Antibody Fv designs against a DUF6894 domain-containing protein

The target was a DUF6894 domain-containing protein from Alphaproteobacteria.

Target sequence: MARYTITISNGETAYEASDIVLPDPDLARDLAVKLAADLFSTRPGPFDASWNRCSVGVVSEEGEQVFEASAAEAALIERDIMRSSLESRADN

Starting Fv, numbered sequentially along each chain: VH: QVQLQESGPGLVKPSETLSLTCTVSGYSHLLLFSWGWIRQPPGKGLEWIGSIDYSGSTNYNPSLKTRVTISVDTSKNQFSLKLSSVTAADTAVYYCARLNLLLDDDTGRLTLVIDIWGQGTMVTVSS VL: QSALTQPPSASGSPGQSVTISCTGTSSDIGGYGYVSWYQQHPGKAPKLMIYEDSSRLSGVPDRFSGSKSGNTASLTVSGLQAEDEADYYCSSLDSNDNLVFGGGTKLTVL

This is the structural model for those sequences.
Amino acid sequence: MARYTITISNGETAYEASDIVLPDPDLARDLAVKLAADLFSTRPGPFDASWNRCSVGVVSEEGEQVFEASAAEAALIERDIMRSSLESRADN
Amino acid sequence: QVQLQESGPGLVKPSETLSLTCTVSGYSHLLLFSWGWIRQPPGKGLEWIGSIDYSGSTNYNPSLKTRVTISVDTSKNQFSLKLSSVTAADTAVYYCARLNLLLDDDTGRLTLVIDIWGQGTMVTVSS
Amino acid sequence: QSALTQPPSASGSPGQSVTISCTGTSSDIGGYGYVSWYQQHPGKAPKLMIYEDSSRLSGVPDRFSGSKSGNTASLTVSGLQAEDEADYYCSSLDSNDNLVFGGGTKLTVL
Repeated sequence: MARYTITISNGETAYEASDIVLPDPDLARDLAVKLAADLFSTRPGPFDASWNRCSVGVVSEEGEQVFEASAAEAALIERDIMRSSLESRADN
Repeated sequence: QVQLQESGPGLVKPSETLSLTCTVSGYSHLLLFSWGWIRQPPGKGLEWIGSIDYSGSTNYNPSLKTRVTISVDTSKNQFSLKLSSVTAADTAVYYCARLNLLLDDDTGRLTLVIDIWGQGTMVTVSS
Repeated sequence: QSALTQPPSASGSPGQSVTISCTGTSSDIGGYGYVSWYQQHPGKAPKLMIYEDSSRLSGVPDRFSGSKSGNTASLTVSGLQAEDEADYYCSSLDSNDNLVFGGGTKLTVL
């Protein structure tokens, strides 16, 4: 278990979620990807279109940046993971 | 390789609460997928029970909604089902499932597929 | 509730083709959602075969094909083999984002 801080910023306003306790950095990356992808306004959501070009970052408790992506990049990362996960199923 | 395993009591008395846990093993992207429960009475078809996502947002079958609670524990890679006030009609094989939500970039349409199923666990409701 | 309708049974001899239908409405198969097909052998969990109406999951033989016209989807199994004997379920999202299943079709290989 480790602590992470996730930030979402449009350059003027930033939201920060601190003290997020997760088992490993891969889950912290996944949470950041999901949050950023939800901001990308091709789907209904709580944020307006000004957040389409925002960024999301993950910082460890030691202050190192573990992950950073734009909302558009995160949406593509999520879609790639969903599609590739189907392909890995065939070998079961 | 991602695998799902159901666990819980195989026998539940009428009027009590059926309680099951699904353990997800392997690197699962637990927070990116939705996770759900499906049941199948002996000799009958599949019935969707409901699902949960990373935010705790649930989507329940309207016919079961008043009796169903699904929860997730990310620290343990687990999610659970509670079904209250059971009767003999709730006797079934219960499957946990990973729900993959695909977006067709060309049409904007969504598809929801169950790409990983658990092995299933038989739950019998009997005195 | 918009249930998907499947024939309860289908049968064919080895080498023949069999088509299993799945009929819904414009609120699910016909306009809202894509169709998926699951195969279930006796005593086993279902497994995904076809998604997005006609896309085969990797490792699924090409003798399995899916199609859709209007409110009806079809799974065709050509070159029928003994191991194809199973139950087959169609599935879709409905317009309320509920996952719905067909009643299932028991395919018998004679």

All structures and binding effects described here were predicted by computation, and none was measured.

The first design combined VH S34D in CDR-H1 with VH L110K in CDR-H3, and it was superior to the starting Fv by the score. Neither position held a steady contact with the target before or after, so the effect was probably indirect. The pose shifted: VH H29 left target D30 and I81 for L27, and VH L103 settled against target A37 and S41. Both mutations entered the baseline, their separate contributions unknown.

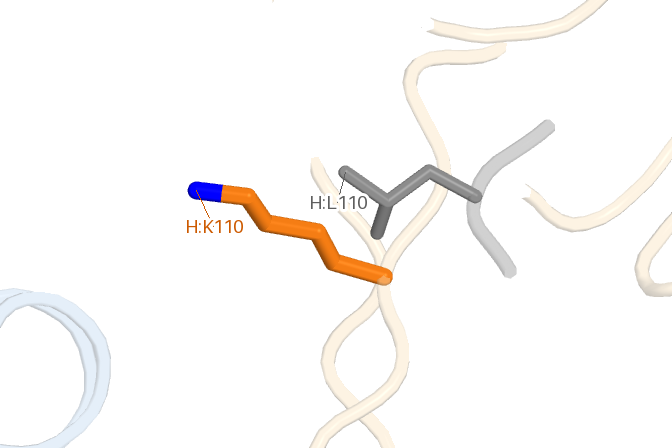
VH L110K is shown with the old side chain in gray and the new in orange; target residues, blue in these close-ups, are too distant to appear here. Throughout, dashed lines are the polar contacts of just the one model drawn; the text goes by what most predictions agree on, which may be fewer bonds.

VH L103Y, in CDR-H3, left predicted binding about the same. Tyrosine kept the backbone hydrogen bond to target R83 and the contact with S41, but exchanged packing on A37 for packing and a hydrogen bond with D38. The trade appeared to be even, and leucine stayed.

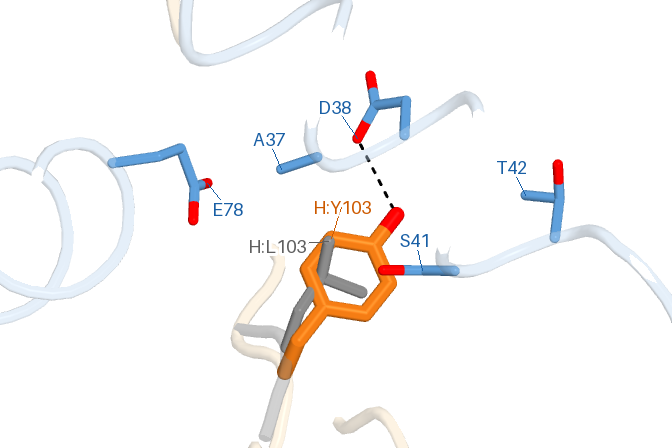
VH L103Y is shown with target A37, D38, S41, T42 and E78.

With VH I116D, also in CDR-H3, the score was essentially unchanged. Isoleucine had rested against target R89, whereas aspartate found no steady partner, despite the chance of pairing opposite charges. That packing seemed dispensable, but the mutation was not kept.

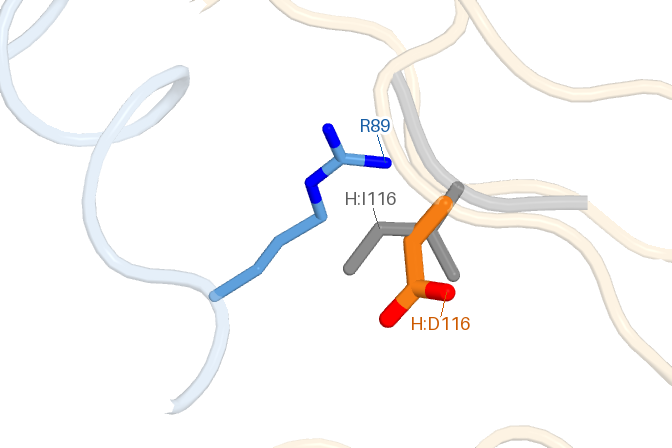
VH I116D is shown with target R89.

Pairing VH H29G with VH N100D made predicted binding far weaker. Histidine had lain against target L27, while the CDR-H3 asparagine had hydrogen-bonded to the backbone of target M82 and packed against M82 and L86. The mutant could not be placed reliably, so its contacts were unknown. Losing the histidine ring or putting a charge beside hydrophobic residues could each have hurt, and both mutations were dropped.

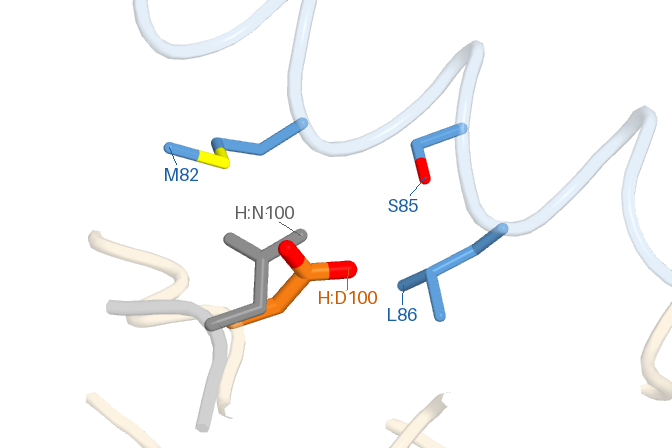
VH N100D is shown with target M82, S85 and L86.

VH H29R together with VH D105F scored level with the baseline. Arginine replaced the contact on target L27 with a salt bridge to D30. In CDR-H3, where aspartate had only grazed target A75, phenylalanine packed against A37, F47 and A75. These contacts brought no net gain, though one mutation might have masked the other, and the baseline stood.

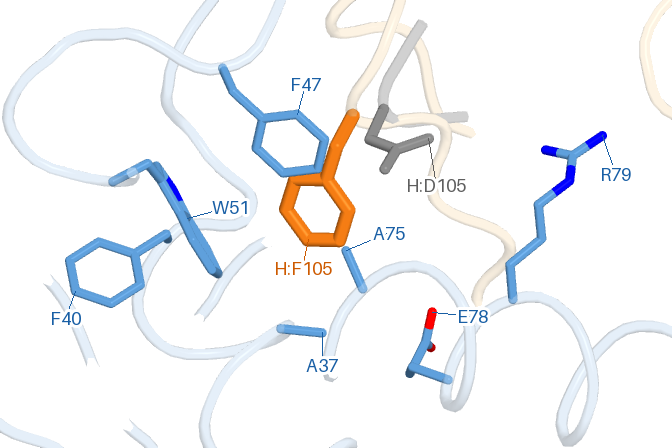
VH D105F is shown with target A37, F40, F47, W51, A75, E78 and R79.

Predicted binding was stronger with VH R98K, at the base of CDR-H3. Arginine had brushed target S85 and R89, and lysine brushed only S85. As the pose shifted, VH N100 gained a hydrogen bond to target S85 and VH Y54 gained packing on target L31, while a few contacts lapsed, including the hydrogen bond from VL Y51 to target E87. The smaller side chain may have let its neighbors seat better. Lysine was carried forward.

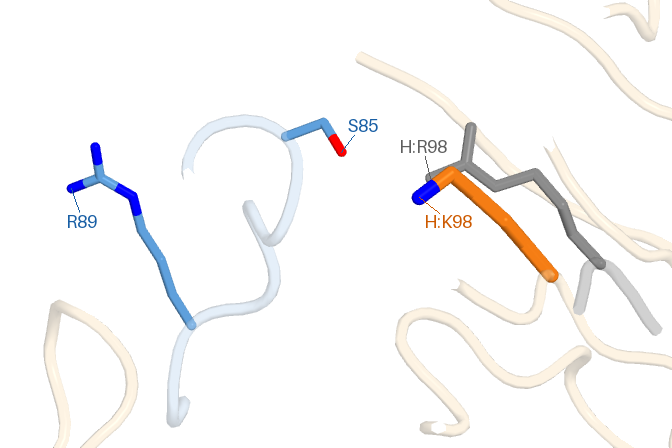
VH R98K is shown with target S85 and R89.

The design carrying VH L101W, in CDR-H3, was inferior by the score. Leucine had made only glancing contact with target K34, E78 and M82, and tryptophan did the same with just E78 and M82. The larger ring added no firm packing, but the contacts did not clearly explain the decline. The baseline kept leucine.

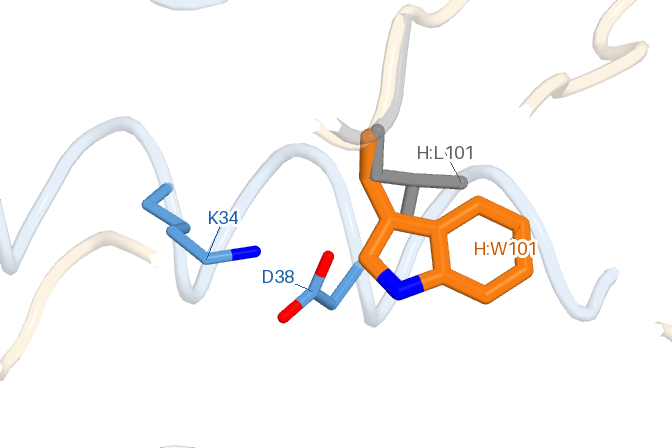
VH L101W is shown with target K34 and D38.

VH L101E with VH D106A gave much weaker predicted binding. Glutamate retained only a faint contact with target M82, and alanine lost the aspartate's light touch on target P46 and F47. The pose moved, pulling VH L32 off target L27 and L31 and VH Y54 off target L31, although VH L32 picked up target I81. Losing that hydrophobic packing may have mattered more than either local change. Neither mutation was kept.

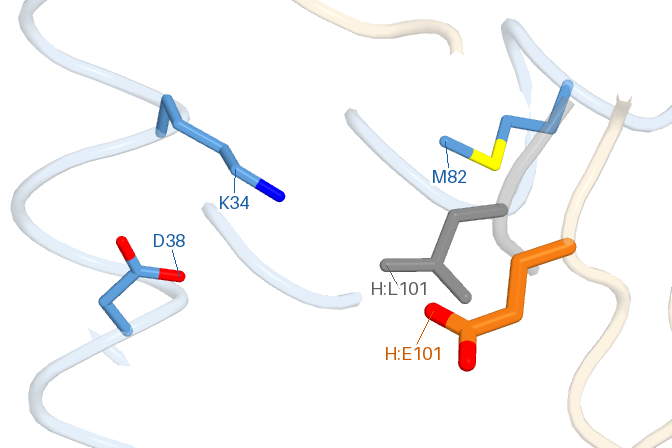
VH L101E is shown with target K34, D38 and M82.

VH L101W returned alongside VH D105Y, and this design was superior by the score. Tryptophan, like leucine, only skimmed target K34, E78 and M82. At VH 105, an aspartate that had scarcely reached the target gave way to a tyrosine that packed against target F40, F47 and A75, hydrogen-bonded to E78 and formed a backbone-to-backbone hydrogen bond with F47. Elsewhere, VH D115 took over from VH N100 in bonding to target S85, and VL S58 gained a backbone bond to target L86. Since tryptophan alone had been unfavorable, tyrosine probably drove the gain, with a ring suited to the hydrophobic patch and a hydroxyl suited to the adjacent acid. Both mutations joined the baseline.

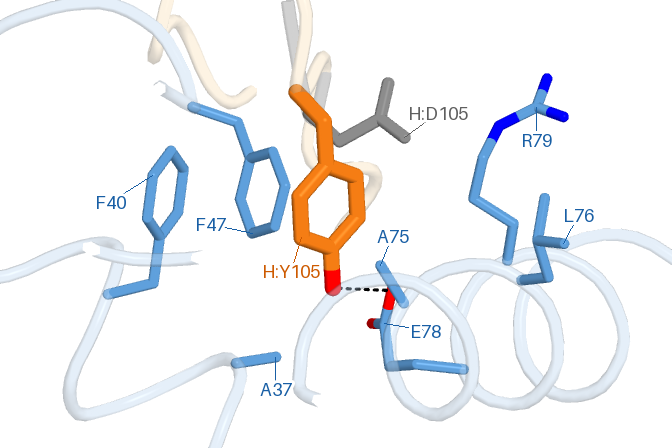
VH D105Y is shown with target A37, F40, F47, A75, L76, E78 and R79.

VH L31W, in CDR-H1, weakened predicted binding. Tryptophan preserved the leucine's packing on target L27 and also reached L22, so the contacts offered no obvious reason for the loss. The ring may have been too bulky for the site, and leucine remained.

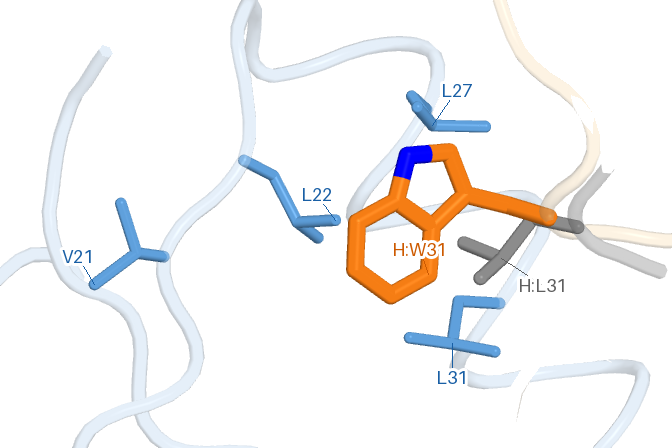
VH L31W is shown with target V21, L22, L27 and L31.

The combination of VH L31K and VH K98N was far inferior by the score. In a shifted pose, the new lysine hydrogen-bonded to target S85 instead of packing on L27, and the asparagine lost the slight contact that VH K98 had made with target S85. The bonds from VH N100 and VL S58 to the target backbone also disappeared. A charge replacing a leucine-to-leucine contact was a plausible cause, but it was not tested alone. The pair was discarded.

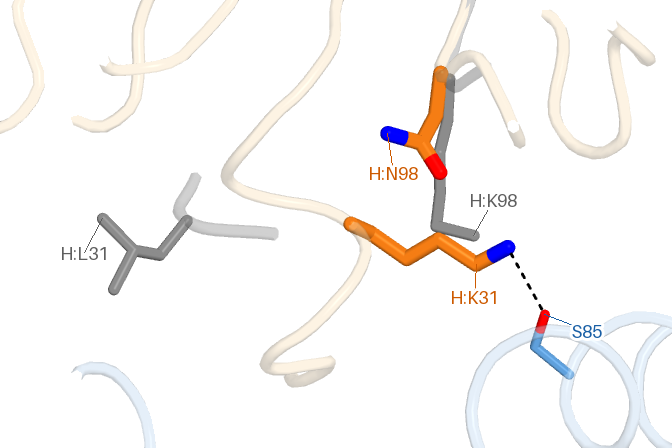
VH L31K and VH K98N are shown with target S85, with the old binder laid onto the new pose.

Predicted binding was also far weaker when VH H29R accompanied VH Y105D. This time arginine lay against target L27, as histidine had. Aspartate made a salt bridge to target R79 but gave up all of the tyrosine's packing and hydrogen bonds, and the bonds from VH D115 to target S85 and VL S58 to target L86 were lost too. Removing tyrosine was the likelier cause, although the two mutations were not separated. The baseline was unchanged.

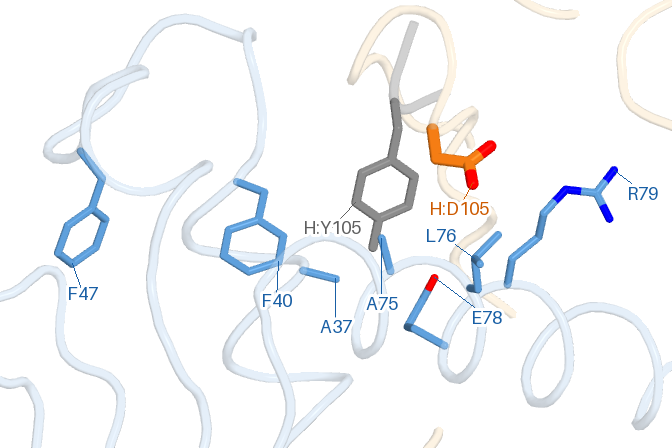
VH Y105D is shown with target A37, F40, F47, A75, L76, E78 and R79.

VH L32I plus VH Y105M likewise scored far below the baseline and was set aside. The CDR-H1 leucine had spanned target L27, D30, L31 and K34, whereas isoleucine, which branches closer to the backbone, met only D30 and M82. Methionine packed against target F47, A75 and L76 but lacked the tyrosine's contact with F40 and both of its hydrogen bonds. Either set of losses could have contributed.

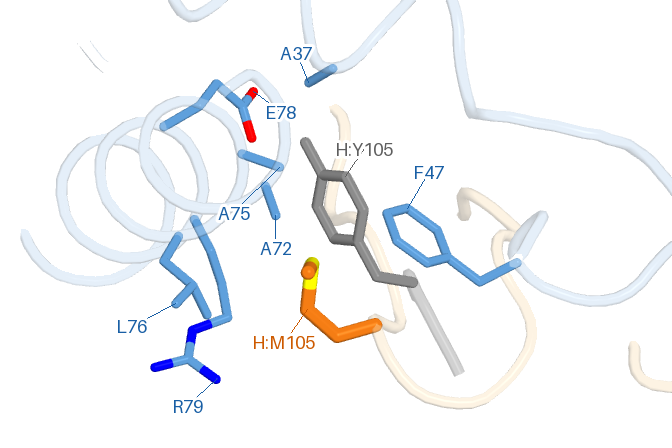
VH Y105M is shown with target A37, F47, A72, A75, L76, E78 and R79.

VH Y105F on its own was inferior by the score. Phenylalanine still packed against target F47 and A75 and added A37 and W51, but it lost F40, the hydrogen bond to E78 and the backbone bond to F47. Because only the hydroxyl had been removed, that group appeared valuable, perhaps for positioning the ring as well as for bonding. Tyrosine stayed.

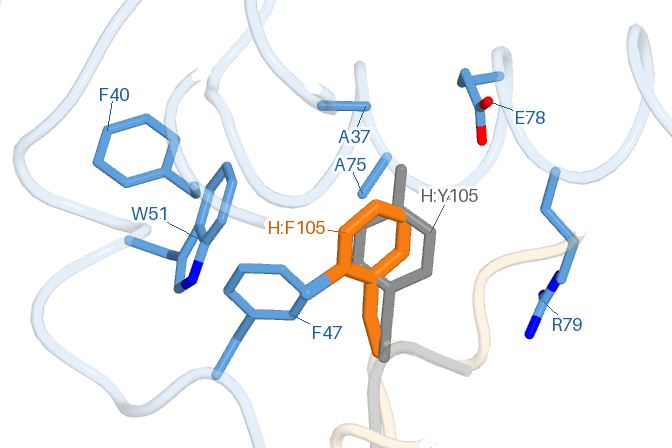
VH Y105F is shown with target A37, F40, F47, W51, A75, E78 and R79.

With VH N100V and VH Y105L, predicted binding was weaker. Valine packed against target M82 and L86 but lost the asparagine's hydrogen bond to the M82 backbone. Leucine retained the backbone bond to target F47 and packed against F47, L76 and R79, while losing F40, A75 and E78. At both sites, nonpolar contact seemed a poor exchange for a side-chain hydrogen bond, though the blame could not be divided. Neither mutation was adopted.

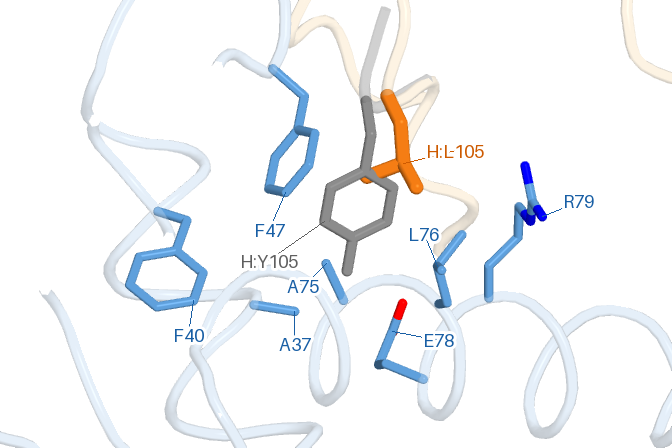
VH Y105L is shown with target A37, F40, F47, A75, L76, E78 and R79.

The design joining VH L32I to VH D115P was inferior by the score. Isoleucine kept target K34 but traded L27, D30 and L31 for I81 and M82. In CDR-H3, proline preserved packing on target L86 while losing the aspartate's hydrogen bond to S85 and its salt bridge and backbone bond with R89. Proline has neither a charge nor a backbone NH, which fit those losses, but either mutation could have lowered the score. The baseline held.

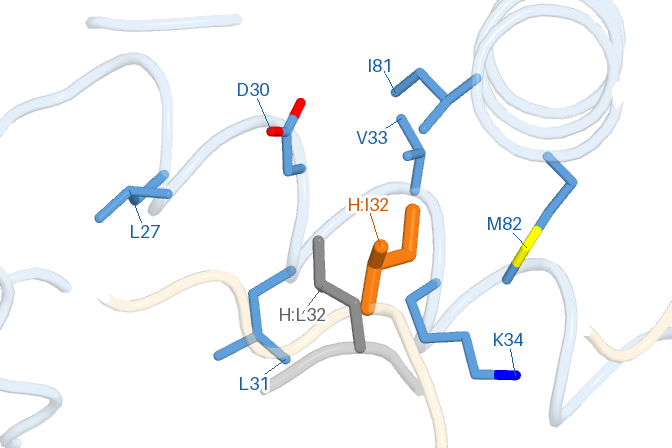
VH L32I is shown with target L27, D30, L31, V33, K34, I81 and M82.

The best design overall carried VH S34D, R98K, L101W, D105Y and L110K, with VL unchanged. Its predicted binding was far stronger than that of the starting Fv, and its interface was modelled with confidence.

Final Fv: VH: QVQLQESGPGLVKPSETLSLTCTVSGYSHLLLFDWGWIRQPPGKGLEWIGSIDYSGSTNYNPSLKTRVTISVDTSKNQFSLKLSSVTAADTAVYYCAKLNWLLDYDTGRKTLVIDIWGQGTMVTVSS VL: QSALTQPPSASGSPGQSVTISCTGTSSDIGGYGYVSWYQQHPGKAPKLMIYEDSSRLSGVPDRFSGSKSGNTASLTVSGLQAEDEADYYCSSLDSNDNLVFGGGTKLTVL

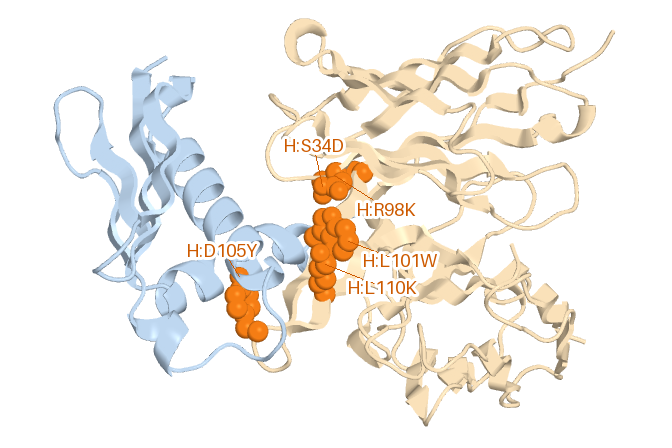
The final complex is shown with the target in pale blue, the binder in pale orange and the side chains that differ from the start as orange spheres.

For this target, the predictions most clearly favored tyrosine at VH 105, with its ring against target F40, F47 and A75 and its hydroxyl available to E78. They favored leucines at VH 31 and 32 on the helix bearing target L27 and L31. Along target M82 to R89, they supported a hydrogen-bonding asparagine at VH 100 and an aspartate at VH 115, although those positions and VH 32 were changed only in paired mutations. Lysine was preferred to arginine at VH 98, and VH D34 and K110 helped as a pair without steady target contact.

Other modelled contacts went untested: VH F33 and L102 packed on target M82, VH Y54 packed on target L31, K34 and L35 and bonded to D38, VL E52 paired with target R83, and VL Y51, L57 and S58 gathered around target L86. VH 103 accepted leucine or tyrosine, and VH 116 accepted isoleucine or aspartate. The predictions argued against replacing VH Y105, against tryptophan at VH 31 or as a lone change at VH 101, and, less certainly, against new charges at VH 31, 100 or 101.